The target is a PTS EIIA type-1 domain-containing protein from Bacillota. Its binding site is a hydrophobic patch of strand and loop residues, with two histidines nearby and several acidic side chains around the rim.

Target sequence: MKLMSVVDGKKKYLEEVNDEAFSQKMMGDGIAVVPSVGKVYAPASGRVSMLFPTYHAIGLILTDGVEVLIHIGIDTVEMDGEGFKSYVHVGDVVEEGTLLIEFDVEKIKNAGYETDVMVIITQLSQYSLIHKTEADELTIQDVILDIQ

Starting design, a 93-residue helical minibinder: SRQRIREVWEAVEGSIQDVIDALNELIEDLGADHPLTQERIRLFKRLLRNIRKFIETQVPTAIDQAVDRIVRYFQLELFGEKRRVQRVIEENR

All structures and binding outcomes here are predictions based on a modelled interface and its score, not measurements. Each mutation is made in the binder's best version so far, called the baseline, and is compared with it.

## Design 1: R40L

In the starting design, R40 on binder helix 2 forms a salt bridge with target E78. With R40L, the modelled interaction gets much weaker. The variant cannot be placed reliably on the target, so its contacts are unknown, but leucine's inability to pair with a carboxylate is a likely cause.

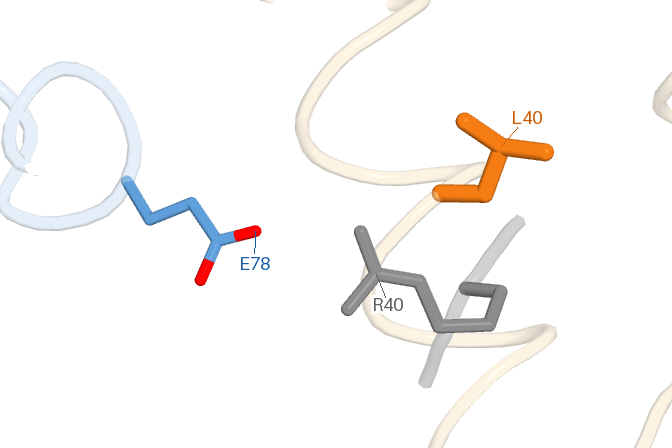
R40L is overlaid on the baseline pose near target E78, with the old side chain in gray, the new one in orange and target residues in blue. In every panel, a dashed line is a polar contact in that particular model; only those that persist from model to model count as bonds in the text.

## Design 2: Q58L

Binder Q58, on helix 2, hydrogen-bonds to the backbone of target L51 and rests against target V90. Q58L is a poorer predicted binder. The pose shifts, leucine meets target F52 and P53, and target E78 pairs with binder R46 in place of R40. The lost backbone hydrogen bond may help hold the helix in register.

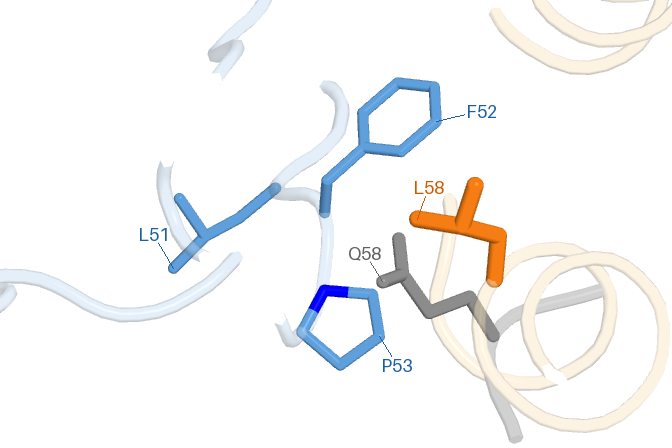
Q58L is shown with target L51, F52 and P53, with the old binder superimposed on the new pose.

## Design 3: Q58Y

Q58Y puts an aromatic ring where glutamine meets target L51 and V90. The design is inferior by the score. Tyrosine keeps the V90 contact but lacks the backbone hydrogen bond, and binder F54 loses contact with target F52. Both substitutions suggest that nonpolar contact does not replace the amide's hydrogen bond.

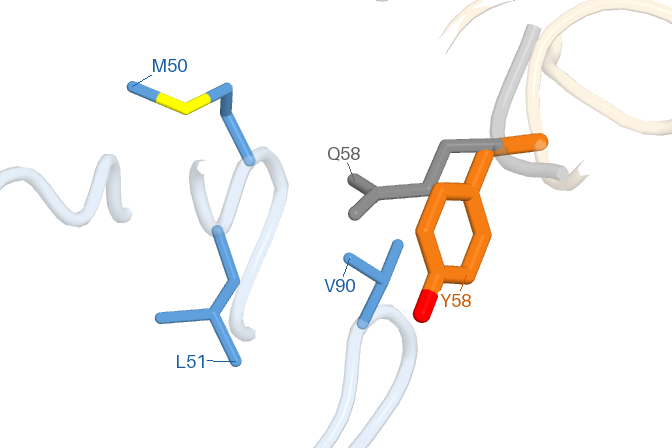
Q58Y is shown beside target M50, L51 and V90.

## Design 4: R40H

R40H exchanges the arginine paired with target E78 for histidine. This is predicted to be very harmful. H40 makes no lasting contact with the target. Histidine is shorter and mostly neutral, so, like leucine, it probably lacks the reach and charge this position needs.

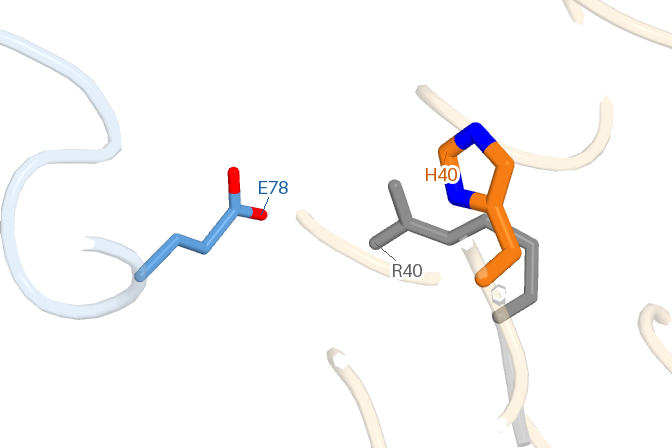
R40H is shown with target E78.

## Design 5: F74Y

F74Y adds a hydroxyl to a ring on binder helix 3 that lies against target F52. The result is a far poorer predicted binder, with no dependable bound arrangement. The position may be too crowded for a larger ring, and burying an unpaired hydroxyl would add to the cost.

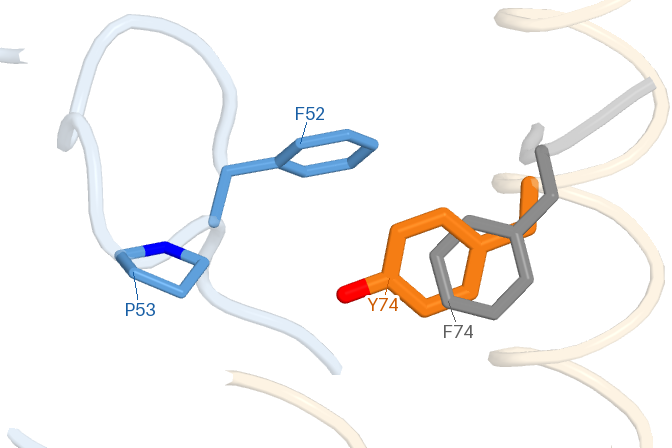
F74Y is shown near target F52 and P53.

## Design 6: L47M

Binder L47, on helix 2, only grazes target F52 and V77. L47M is far inferior by the score, and its placement on the target is uncertain. Such light contacts do not explain so large a loss, although leucine's branched shape may matter for packing within the binder.

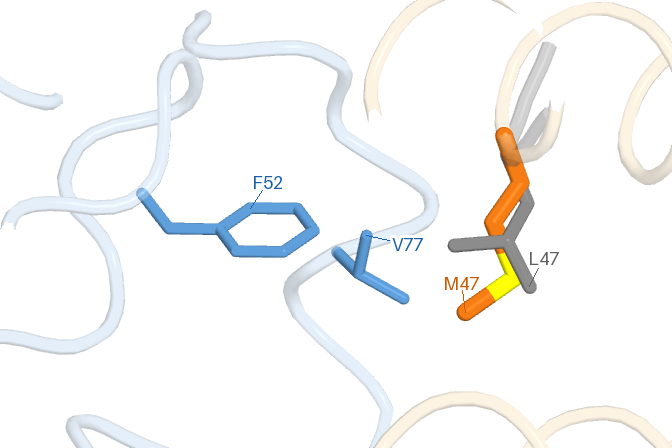
L47M is shown alongside target F52 and V77.

## Design 7: Q65R

On binder helix 3, Q65 lies against target I61 and E67 and hydrogen-bonds to the latter. The modelled interaction gets weaker with Q65R. Arginine forms a salt bridge with target E67, but the glutamine's packing is gone, and binder R69 no longer packs against that glutamate. With binder R69 and R72 nearby, another arginine may crowd an already positive surface.

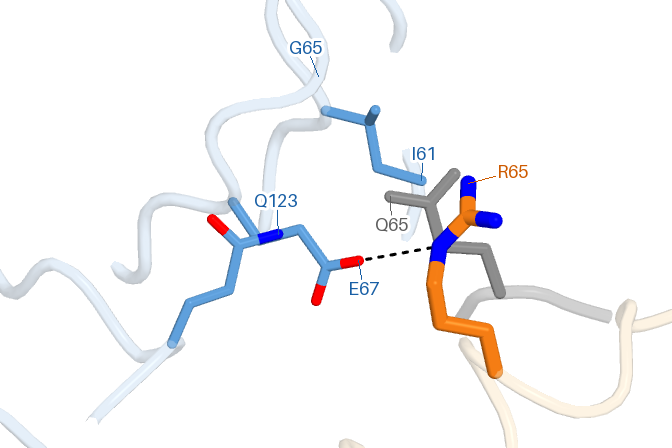
Q65R is shown among target I61, G65, E67 and Q123.

## Design 8: R84F

Binder R84, further along helix 3, forms salt bridges with target D75 and E78. R84F is predicted to be very harmful, and no reliable pose emerges. A nonpolar ring presumably offers little to the carboxylates that arginine engages.

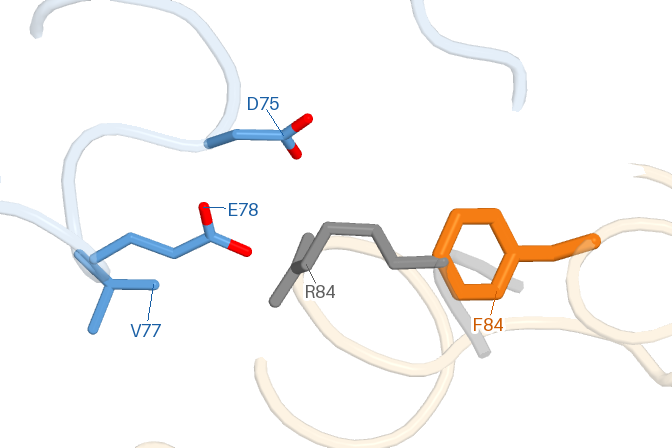
R84F is overlaid on the baseline pose near target D75, V77 and E78.

## Design 9: R84N

R84N replaces the same partner of target D75 and E78 with a small amide. The modelled interaction gets much weaker, and the bound geometry is again uncertain. Taken with R84F, this suggests that polarity alone is insufficient and that the position needs length and positive charge.

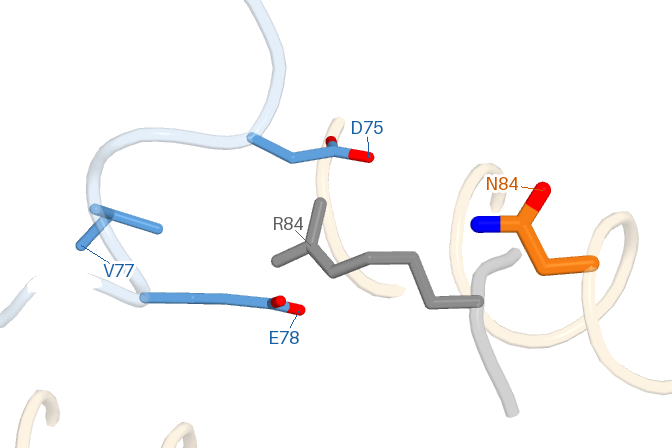
R84N is superimposed on the baseline pose beside target D75, V77 and E78.

## Design 10: R69Q

Binder R69, on helix 3, lies against target E67 and forms a salt bridge with it. R69Q is superior by the score and becomes the baseline.

Glutamine hydrogen-bonds to target S49 and the backbone of target V68 while touching target M50 and E67. Binder R72 takes over the salt bridge, and binder Q65 gains a hydrogen bond to the backbone of target G65. The shorter amide probably fits the target's strands better, while the glutamate still has a charged partner.

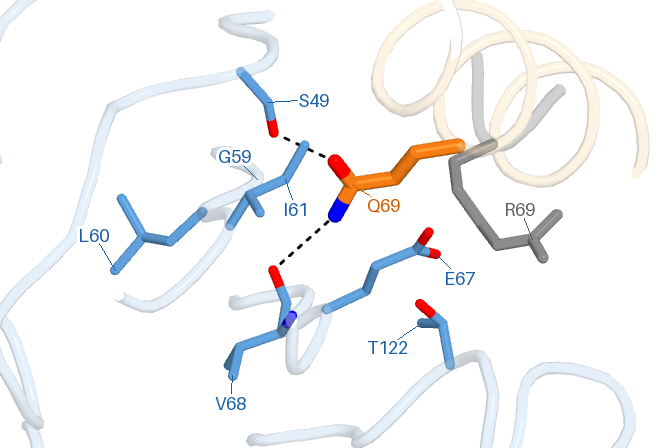
R69Q is shown with target residues including S49, G59, E67 and V68.

## Design 11: L47Y

L47Y enlarges the binder leucine that sits just within reach of target F52 and V77. This gives a much poorer predicted binder. Tyrosine packs against both residues, but other contacts disappear, including the hydrogen bond from binder E77 to target H56. Since methionine also fares badly, leucine's particular shape appears to matter more than added contact.

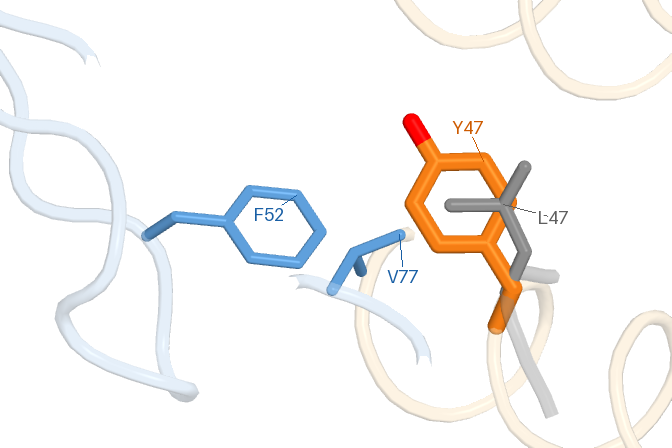
L47Y is shown next to target F52 and V77.

## Design 12: I63D

Binder I63 sits in the loop between helices 2 and 3 and only brushes target I61. With I63D the modelled interaction gets stronger, and the baseline becomes R69Q+I63D.

Aspartate forms a salt bridge with target R47. Packing also changes elsewhere: binder F79 reaches target E20, for example, while binder K53 leaves target P53. The likely benefit is that a little-used hydrophobic side chain becomes a partner for a basic residue on an otherwise largely acidic rim.

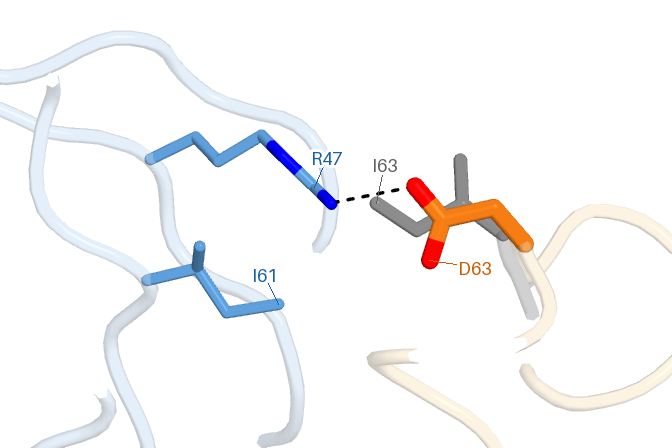
I63D is shown with target R47 and I61.

## Design 13: R83H

R83 on binder helix 3 forms a salt bridge with target E20. R83H is inferior by the score. Histidine scarcely reaches the glutamate, and the salt bridge between binder R87 and target D75 is also lost. As at binder position 40, a long, charged side chain seems better suited to the acidic rim.

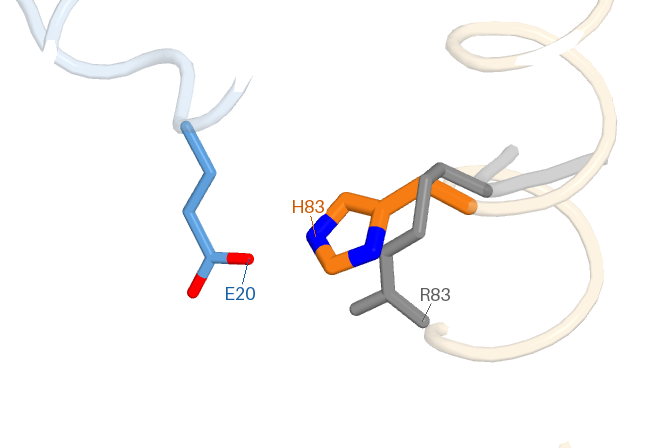
R83H is shown beside target E20.

## Design 14: D29L

Binder D29 lies on helix 1 and has no persistent contact with the target. D29L is predicted to be harmless but brings no clear gain, so it is not kept. Leucine does not engage the target either, which probably explains why such a different side chain matters so little.

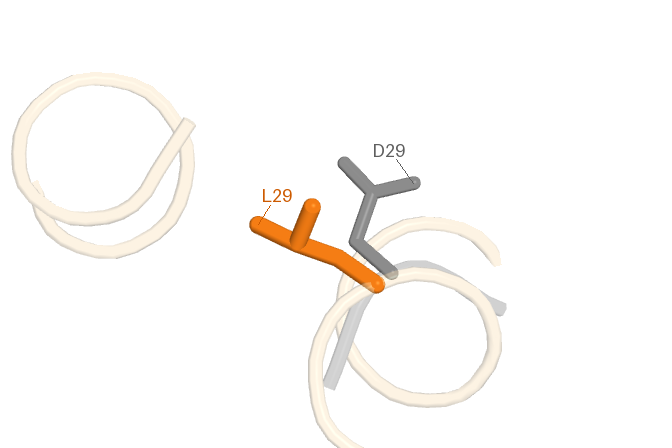
D29L is shown with no target residue close enough to be drawn.

## Design 15: F74A

F74A removes the binder ring that rests against target F52. The variant is a better predicted binder, making R69Q+I63D+F74A the baseline.

Alanine itself makes no stable target contact. Binder K53 and A66 regain contact with target P53 and S49, respectively, while binder Q69 packs against target E67, losing its hydrogen bond to target V68 and its contacts with target M50 and G59. Together with F74Y, this suggests that space is tight here and that a small side chain lets the helices settle more favorably.

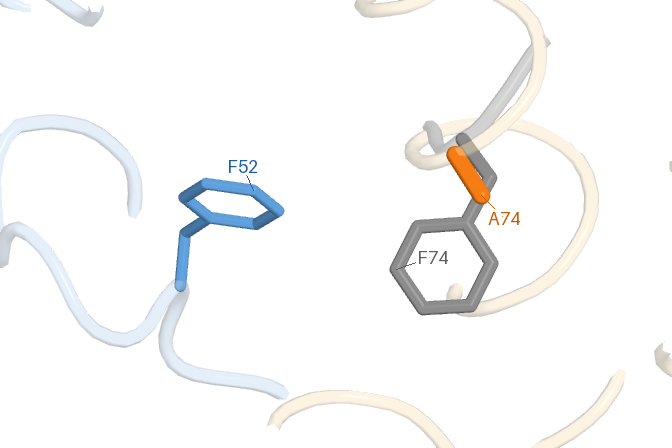
F74A is shown near target F52.

## Design 16: Y73A

Binder Y73, on helix 3, contacts target M50, F52, A57, L69 and H71 and hydrogen-bonds to target H56 and H71. Y73A is about equal by the score, and the baseline keeps tyrosine.

Alanine touches only target M50, while binder E77 gains packing against target H56 and a hydrogen bond to target H71. This may partly compensate, but the contacts do not fully explain the tolerance. A residue with extensive contacts is not necessarily essential to the predicted interaction.

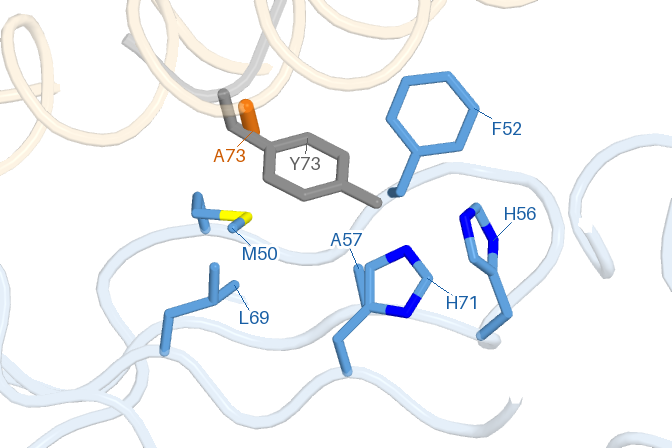
Y73A is shown among target M50, F52, H56, A57, L69 and H71.

## Design 17: N50I

On binder helix 2, N50 touches target F52 and hydrogen-bonds to target D80. N50I leaves the modelled interaction about as strong as before and is not carried forward. Isoleucine lies against target F52, P53 and T54, so the added packing plausibly offsets the missing hydrogen bond.

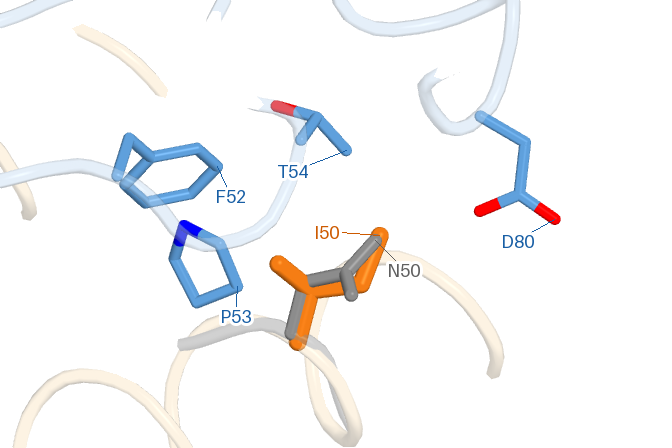
N50I is shown with target F52, P53, T54 and D80.

## Final design and target preferences

The best design is R69Q+I63D+F74A. It is a far better predicted binder than the starting design, and its interface is modelled with confidence.

Final sequence: SRQRIREVWEAVEGSIQDVIDALNELIEDLGADHPLTQERIRLFKRLLRNIRKFIETQVPTADDQAVDQIVRYAQLELFGEKRRVQRVIEENR

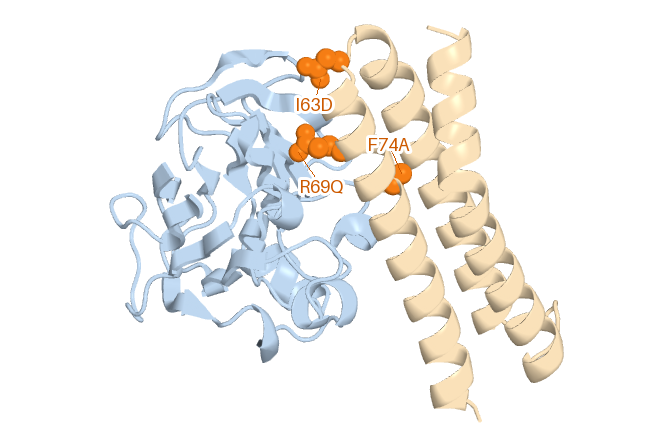
The final complex is shown with the target in pale blue, the binder in pale orange and the side chains of R69Q+I63D+F74A as orange spheres.

The predictions favor a binder whose charges complement the rim of the site. Arginine is strongly preferred at binder positions 40 and 84, facing the acidic patch of target D75 and E78, and is also preferred at 83, facing target E20. Aspartate at binder position 63 suits target R47. Closer to the target's strands, glutamine is favored at binder positions 58, 65 and 69, where it combines hydrogen bonding with packing.

Binder I51, F54 and Y73 cover the hydrophobic patch around target M50 and F52, although the first two are untested and position 73 tolerates alanine. Beside them, the predictions favor leucine at binder position 47 and a small side chain at 74, while position 50 accepts asparagine or isoleucine. They disfavor shorter, uncharged replacements for the binder's arginines at 40, 83 and 84, leucine or tyrosine at 58, arginine at 65 or 69, methionine or tyrosine at 47, and aromatic bulk at 74.